The target was an autophagy-related protein from Sar. Its binding site ran along an exposed β-strand, with helices and patches of hydrophobic surface on either side.

Target sequence: MPSLKDEVSFENRVAETHKIRSKYPNRIPVVCERANRSNLPIIEKKKFLVPMNMLVGEFKFILHQHINQSAYGSNMKLFRERTIYLFVNNIVPKTGLLMQDLYEMYKDEDGYLYMEYSCESCLG

Starting binder sequence: SEEQLREVYEFIRDLEEEAGEEFDMFHIYDEKQRRPGLLILADEKQKKYVKKQLKKYDVPVEIA

The predicted pose of the binder on its target:
């Protein structure tokens, strides 16, 4: 599946995040995509806008729910119980951090925070 | 509800086909209701229509 960076030009991504951050200054724009080696479902709508004071652990829970909802036409109940790992800059962030902390540390030049999800504890 | 959220996704997809363009959409967390929701970016002429059509779903929706 093509990533957001493959689908949308850098200039358009910057314009998007600039507009979103201006309108919602207390929220963090996140793009969460499946790691290439994972067999988890691909989430159809991969952009998130979350409170800056949300814990990383809270985001993981919400993402898990969205992965289950994105599995159209398949019996993906098995994945509800699997551990899902989130990665930022190829590391697993501590669940006690705030999403704002991750944003300040790892935001992309386009203004999005890019994360990957996988069923494996390393990206390989 | 998960079923209602999926129905909203299907409805949005139908609207996108009708309009010939994709809506920008973000998953959000509605802090007042403490549950997942959607933020849909729509231009001024589409806001009323989209808001009206989505009222029937029990899903937090913001339109910007």
């Amino acid at each position: 599946m093509p990533s957001l960076k493959d689908e949308v030009s850098f200039e358009n991504r910057v314009a998007e995040t600039h507009k979103i951050r201006s309108k919602y200054p207390n929220r963090i724009p996140v793009v969460c995509e499946r790691a290439n080696r994972s067999n988890l479902p691909i989430i159809e709508k991969k952009k998130f806008l979350v409170p800056m004071n949300m814990l990383v652990g809270e985001f993981k829970f919400i993402l898990h729910q969205h992965i289950n909802q994105s599995a159209y036409g398949s019996n993906m109940k098995l994945f509800r119980e699997r551990t899902i790992y989130l990665f930022v800059n190829n590391i697993v962030p501590k669940t006690g951090l705030l999403m704002q902390d991750l944003y300040e540390m790892y935001k992309d030049e386009d203004g999005y925070l890019y994360m990957e999800y996988s069923c494996e504890s390393c990206l390989g | 509800s998960e079923e209602q959220l999926r129905e909203v996704y299907e409805f949005i997809r139908d609207l996108e086909e009708e309009a010939g363009e994709e809506f920008d959409m973000f998953h959000i967390y509605d802090e007042k209701q403490r549950r997942p929701g959607l933020l849909i970016l729509a231009d001024e002429k589409q806001k009323k229509y989209v808001k009206k059509q989505l009222k029937k779903y029990d899903v937090p929706v913001e339109i910007a």

The 64-residue minibinder paired its first strand with target Lys47 and Leu49, while its first helix lay near target Lys45, Gln69 and Tyr72. All structures and binding outcomes here were computed, not measured.

## Mutant 1

With phenylalanine in place of Glu2 and tyrosine in place of Glu3, at the start of the binder's first helix, predicted affinity was higher. Glu2 had rested against target Gln69. Phe2 also reached target Gln65 and His66 and formed a backbone hydrogen bond with Gln69, while Tyr3 only grazed Gln69. Broader coverage of the target helix may explain the gain, though neither substitution was tested alone. Both were carried forward.

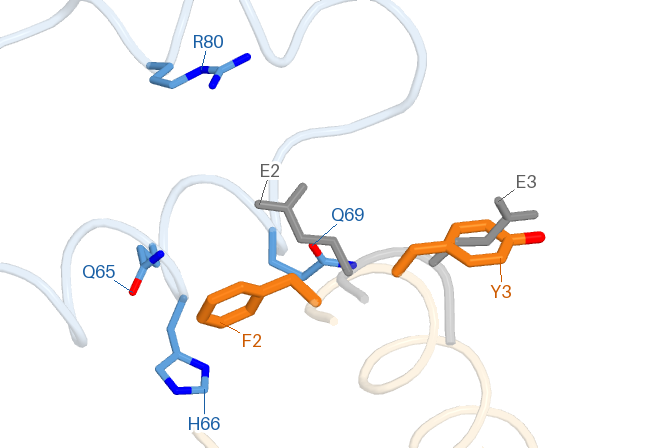
Phenylalanine and tyrosine in place of binder Glu2 and Glu3, with old side chains gray, new ones orange, and target Gln65, His66, Gln69 and Arg80 blue. In every panel, a dashed line is a polar contact in that particular model; only those that persist from model to model count as bonds in the text.

## Mutant 2

Leucine in place of Phe2 and lysine in place of Ala64 were predicted to diminish binding greatly. The binder could no longer be placed reliably. Leucine removed the ring lying along the target helix, and lysine put a positive charge where the binder's last residue had touched target Lys23. Either could have been responsible, and neither was kept.

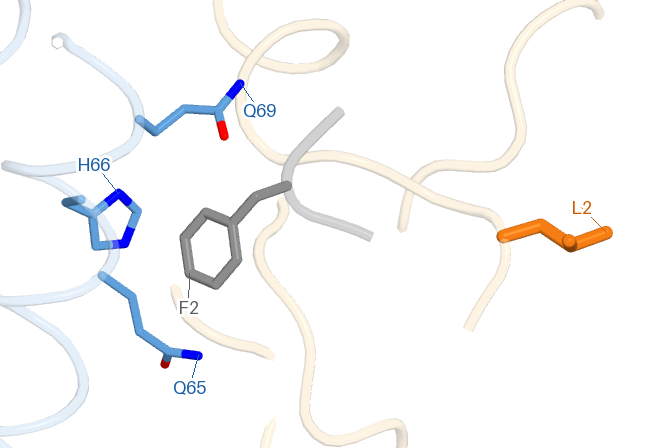
Leucine in place of binder Phe2, overlaid on the earlier design's pose beside target Gln65, His66 and Gln69.

## Mutant 3

This mutant had valine in place of Arg13, serine in place of His27 and threonine in place of Ile28, and the modelled interaction got weaker. The first helix lost Arg13's salt bridge to target Glu44. On the binder strand, Ser27 preserved the backbone pairing and hydrogen-bonded to target His66, but gave up histidine's packing and hydrogen bond with target Lys45. Position 28 remained marginal. The losses at Glu44 and Lys45 plausibly outweighed the new bond, and the set was dropped.

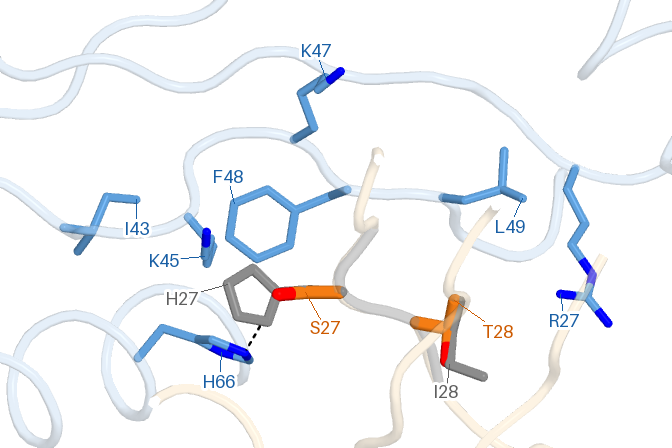
Serine and threonine in place of binder His27 and Ile28, near target Arg27, Lys45, Phe48, Leu49 and His66.

## Mutant 4

Leucine in place of Arg6, together with glutamine in place of His27, was strongly disfavored by the calculation. Arg6 had leaned on target Gln69, and His27 had sat within the paired strand, against target Lys45, Phe48 and His66. Disturbing that central position may have mattered, but the mutant's placement was too uncertain to show a cause. It was discarded.

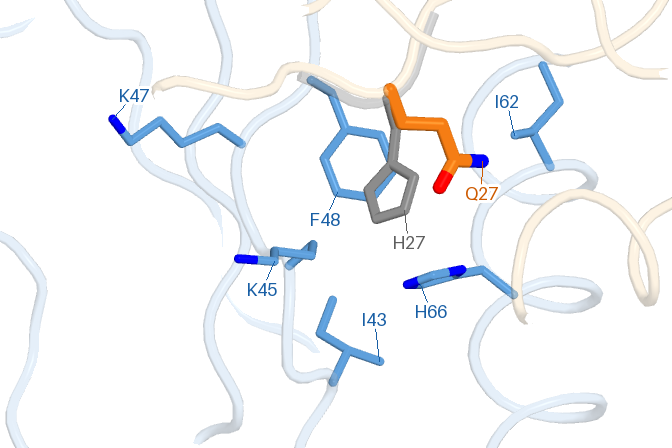
Glutamine in place of binder His27, among target Lys45, Lys47, Phe48 and His66.

## Mutant 5

Tryptophan in place of Phe26 and asparagine in place of His27 left predicted affinity about the same. The larger ring kept phenylalanine's contacts with target Ile20, Lys47, Phe48 and Leu49 and extended to Pro29 and Tyr112. Asn27 traded packing on target Lys45 for another hydrogen bond to the Lys47 backbone. Binder Phe2 and Ala64 lost touch with target His66 and Lys23, respectively, perhaps offsetting the gains. The pair was not adopted.

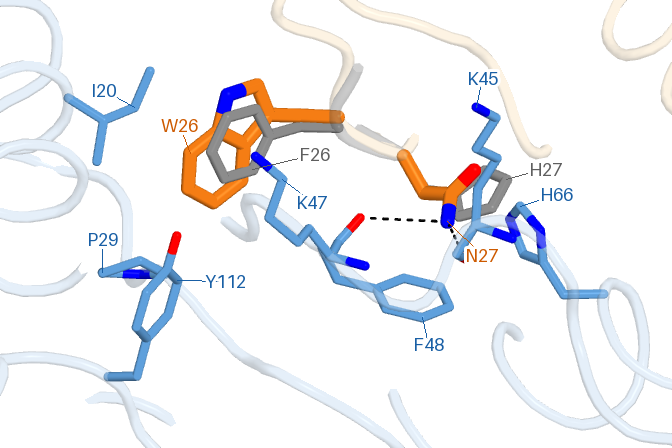
Tryptophan and asparagine in place of binder Phe26 and His27, with target Ile20, Pro29, Lys47, Phe48 and Tyr112.

## Mutant 6

Isoleucine in place of Phe23 made little difference to the modelled interaction. In the loop before the binder's first strand, phenylalanine had only brushed target Lys45, and isoleucine made no lasting contact. There was apparently little to lose, and the best design so far stood.

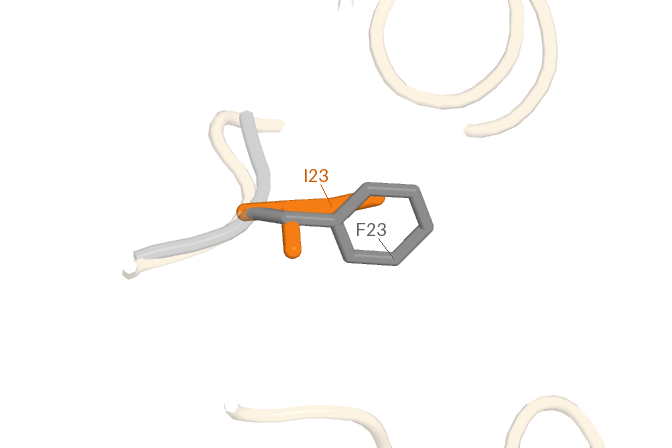
Isoleucine in place of binder Phe23, with no target residue near enough to draw.

## Mutant 7

Lysine in place of Glu22, isoleucine in place of Phe23 and asparagine in place of His27 were together predicted to boost binding. Neither new loop residue held a steady target contact. Asn27 again hydrogen-bonded to the backbone of target Lys45 and Lys47, a role suited to its short amide. However, binder Glu16 lost its salt bridge to target Lys45, and binder Glu31 left target Pro51. The contacts did not clearly explain the gain, and Ile23 and Asn27 had each appeared in a neutral mutant. All three substitutions were carried forward.

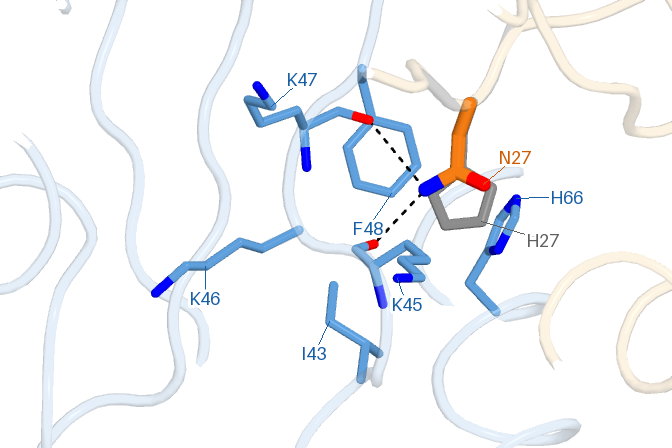
Asparagine in place of binder His27, beside target Lys45, Lys47, Phe48 and His66.

## Mutant 8

With phenylalanine in place of Tyr29, predicted affinity was essentially unchanged. Either ring on the binder strand lay against target Met54 and Ile62, suggesting that this hydrophobic patch had little use for the hydroxyl. Binder Glu31 regained contact with target Pro51 without evident benefit. Tyr29 stayed.

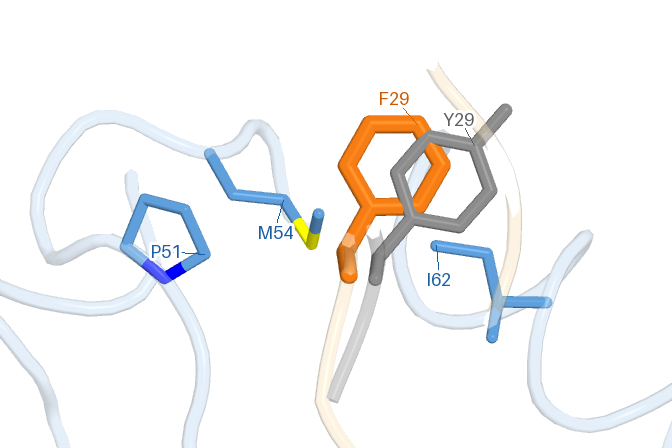
Phenylalanine in place of binder Tyr29, near target Pro51, Met54 and Ile62.

## Mutant 9

Alanine in place of Leu54, in the binder's second helix, was favored by the calculation. Neither residue had a steady target contact, so the effect seemed indirect. Binder Leu5 now met target Gln65 and His66, and binder Tyr9 left target Lys45 and hydrogen-bonded to His66, while binder Leu41 lost contact with target Ile20. The smaller side chain may have let the first helix settle differently. Ala54 joined the best design so far.

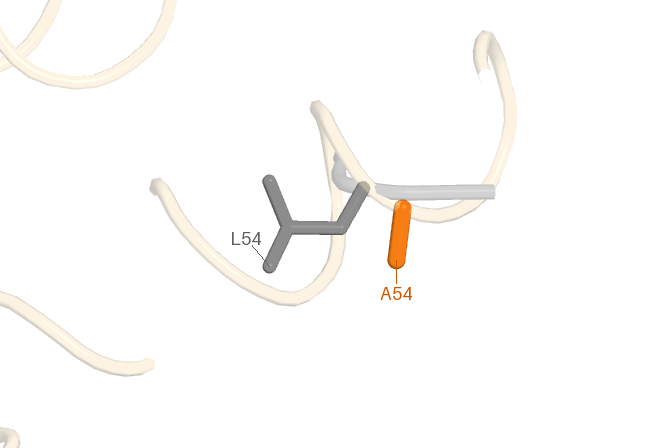
Alanine in place of binder Leu54, with no target residue within drawing range.

## Mutant 10

The substitutions were alanine in place of Leu5 and aspartate in place of both Phe26 and Leu39. Predicted affinity was far lower, and no dependable binding arrangement emerged. Leu5 had covered target Gln65 and His66, Phe26 had occupied the pocket around target Ile20 and Leu49, and Leu39 had touched target Tyr24. Burying carboxylates against such nonpolar surfaces is costly and probably contributed, though the three effects could not be separated. None was kept.

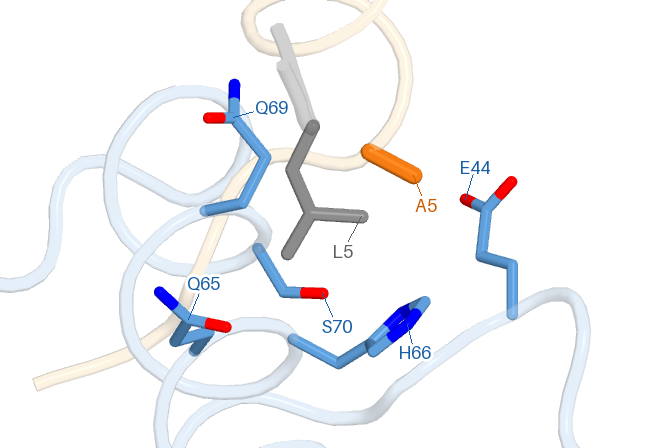
Alanine in place of binder Leu5, superimposed on the earlier design's pose near target Gln65, His66 and Gln69.

## Mutant 11

Valine in place of Glu31 was neither favored nor disfavored by the calculation. Both side chains sat against target Pro51 from the loop after the binder's first strand, so that contact apparently needed no charge. Binder Arg6 also picked up a contact with target Tyr72. Glu31 was retained.

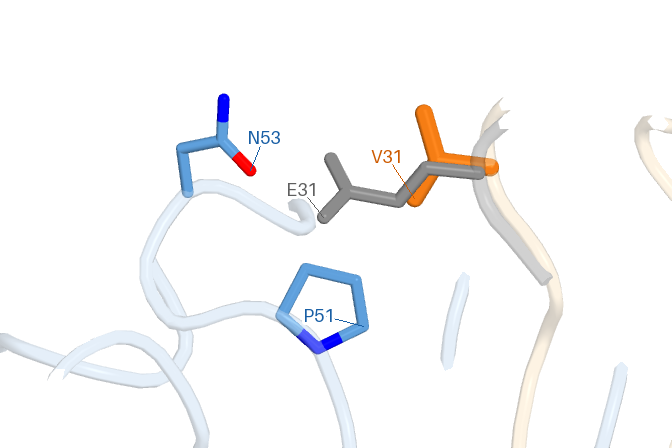
Valine in place of binder Glu31, next to target Pro51 and Asn53.

## Mutant 12

Glutamine in place of Leu41 left the modelled interaction about as strong as before. This loop leucine had only skimmed target Glu16 and Lys47, and glutamine skimmed Glu16 alone. Such a peripheral position seemed to tolerate a polar side chain. Leu41 remained.

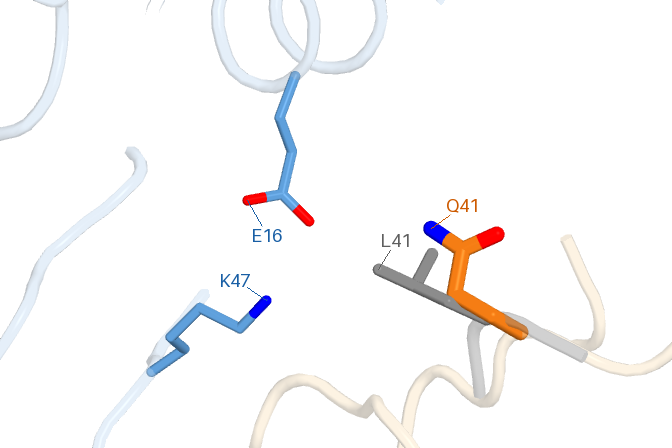
Glutamine in place of binder Leu41, near target Glu16 and Lys47.

## Mutant 13

With threonine in place of Arg6, predicted binding hardly moved. In the best design so far, this helix position made only glancing contact with target Gln69, and threonine did likewise. Arginine's length and charge appeared dispensable, but the substitution was not taken up.

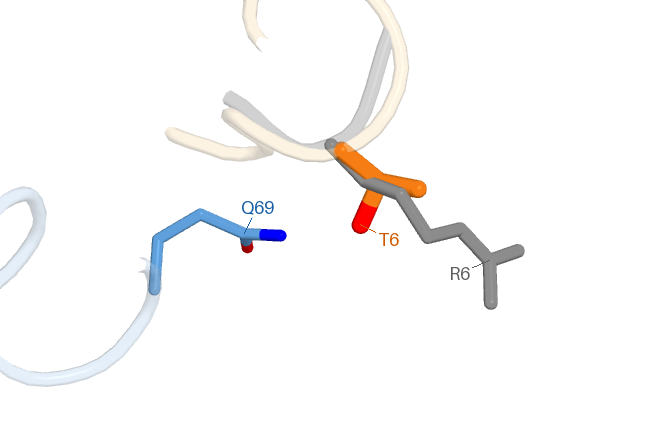
Threonine in place of binder Arg6, beside target Gln69.

## Mutant 14

Valine in place of Ile23, tyrosine in place of Phe26 and lysine in place of Ile28 gave about the same predicted affinity. Val23 preserved a backbone hydrogen bond that Ile23 by now made with target Lys45. Tyr26 kept the ring's packing and added hydrogen bonds to target Glu16 and Tyr112. Lys28 lay against target Tyr24, Arg27 and Leu49, bringing its positive charge close to the arginine's. Binder Glu62 exchanged its salt bridge to Arg27 for a hydrogen bond to Tyr24, and binder Tyr29 gained a backbone hydrogen bond with Arg27. New bonds and poorer charge pairing may have cancelled out, and the set was left behind.

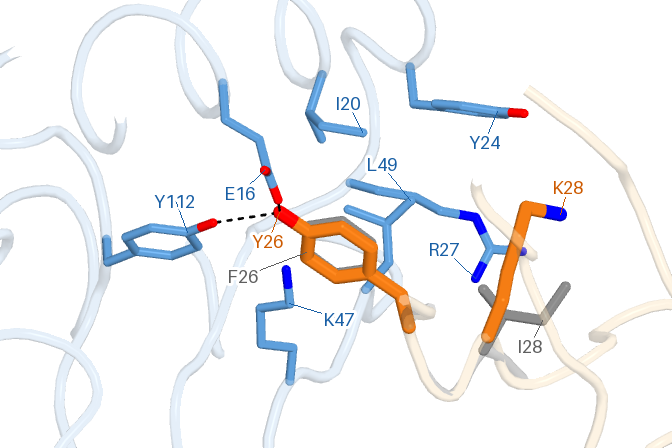
Tyrosine and lysine in place of binder Phe26 and Ile28, among target Glu16, Tyr24, Arg27, Leu49 and Tyr112.

## Mutant 15

Lysine in place of Arg6 and tyrosine in place of Asn27 had no clear effect on predicted binding. Lys6, like arginine, scarcely reached target Gln69. Tyr27 lost asparagine's side-chain hydrogen bonds but kept the strand pairing and added packing against target Ile43 and Lys45, possibly an even trade. Binder Glu62 also gained a hydrogen bond to target Tyr24. Neither substitution was carried forward.

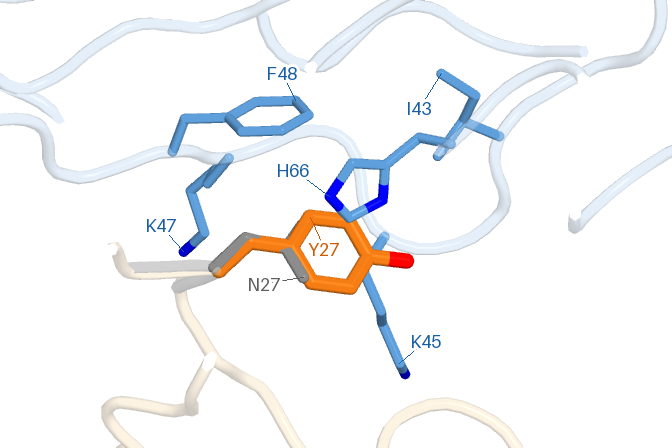
Tyrosine in place of binder Asn27, with target Ile43, Lys45, Phe48 and His66.

## Mutant 16

With tryptophan in place of Glu16 in the binder's first helix, the modelled interaction got much weaker. In the best design so far, the glutamate again formed a salt bridge with target Lys45. Tryptophan could lie against the lysine but could not balance its charge, and binder Ile23 also lost its backbone hydrogen bond to it. This single substitution suggested that polar contacts around Lys45 mattered considerably. Glu16 was kept.

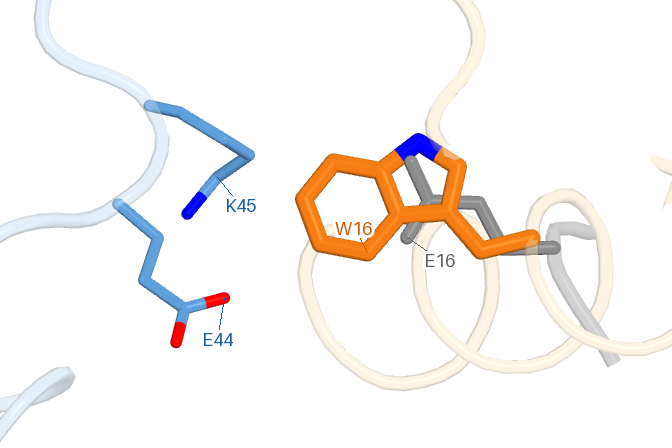
Tryptophan in place of binder Glu16, beside target Glu44 and Lys45.

## Mutant 17

Leucine in place of Tyr9 and isoleucine in place of Phe26 were predicted to diminish binding. Leu9 still touched target Gln69 but lost tyrosine's packing and hydrogen bond with target His66. Ile26 stayed in the pocket without reaching target Glu16 or Tyr112. New contacts from binder Phe2, Arg6 and Ile28 evidently did not compensate. Losing either ring could have caused the decline, and both rings were retained.

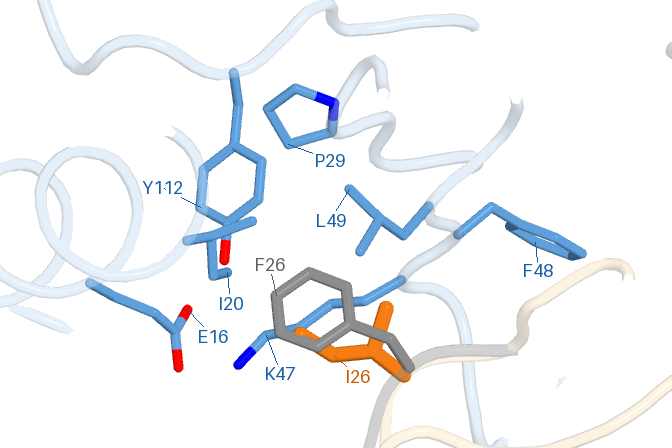
Isoleucine in place of binder Phe26, among target Glu16, Ile20, Phe48, Leu49 and Tyr112.

## Mutant 18

Histidine in place of both Lys22 and Tyr29 left predicted affinity roughly level. Loop position 22 stayed at the fringe of target Lys45. His29 held tyrosine's contact with target Met54 but lost the one with Ile62, suggesting that a smaller ring could suffice. Neither substitution was adopted.

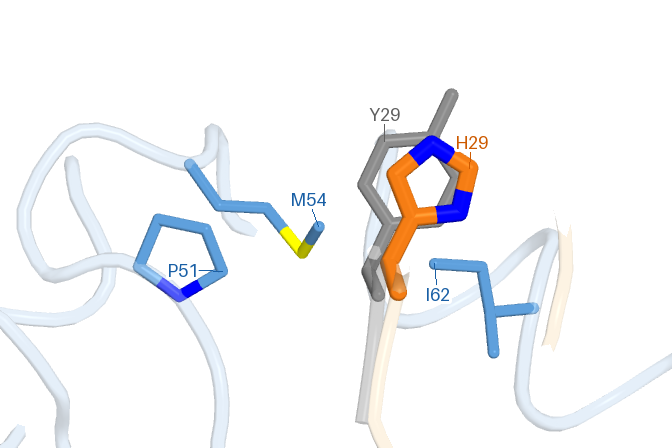
Histidine in place of binder Tyr29, near target Pro51, Met54 and Ile62.

## The resulting design

The best design overall was mutant 9, which carried Phe2, Tyr3, Lys22, Ile23, Asn27 and Ala54. Its predicted affinity was far higher than the starting binder's, and its interface was modelled with confidence.

Final binder sequence: SFYQLREVYEFIRDLEEEAGEKIDMFNIYDEKQRRPGLLILADEKQKKYVKKQAKKYDVPVEIA

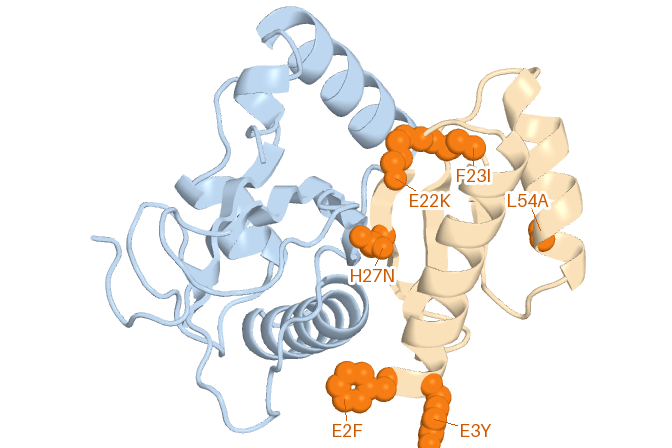
The final complex, with the target pale blue, the binder pale orange, and side chains that differ from the start as orange spheres.

## What the target wanted

The predictions favored a binder strand paired with target Lys47 and Leu49, carrying an aromatic side chain at position 26 for the pocket around target Ile20, Phe48 and Tyr112. Mutants with tyrosine or tryptophan there held level, while those with isoleucine or aspartate fell, always alongside other substitutions. Binder position 27 accommodated asparagine's hydrogen bonds or the packing of histidine or tyrosine, whereas serine and glutamine appeared only in disfavored combinations. Position 29 accepted each ring tried against target Met54.

On the binder's first helix, the clearest preference was for glutamate over tryptophan at position 16, opposite target Lys45. The favored design also set Phe2, Leu5 and Tyr9 along the target helix from Gln65 to Tyr72, with Phe2 ending up against Tyr72 and Tyr9 hydrogen-bonding to His66. Alanine at binder position 54 seemed to help indirectly, while positions 6, 23, 31 and 41 each tolerated a single substitution. Salt bridges from binder Asp24 and Glu62 to target Lys47 and Arg27 were present but never tested directly. The calculations argued against removing the acidic partner of target Lys45 and, less conclusively, against replacing the interface rings with aliphatic side chains or putting charge on the hydrophobic contacts at binder positions 26 and 39.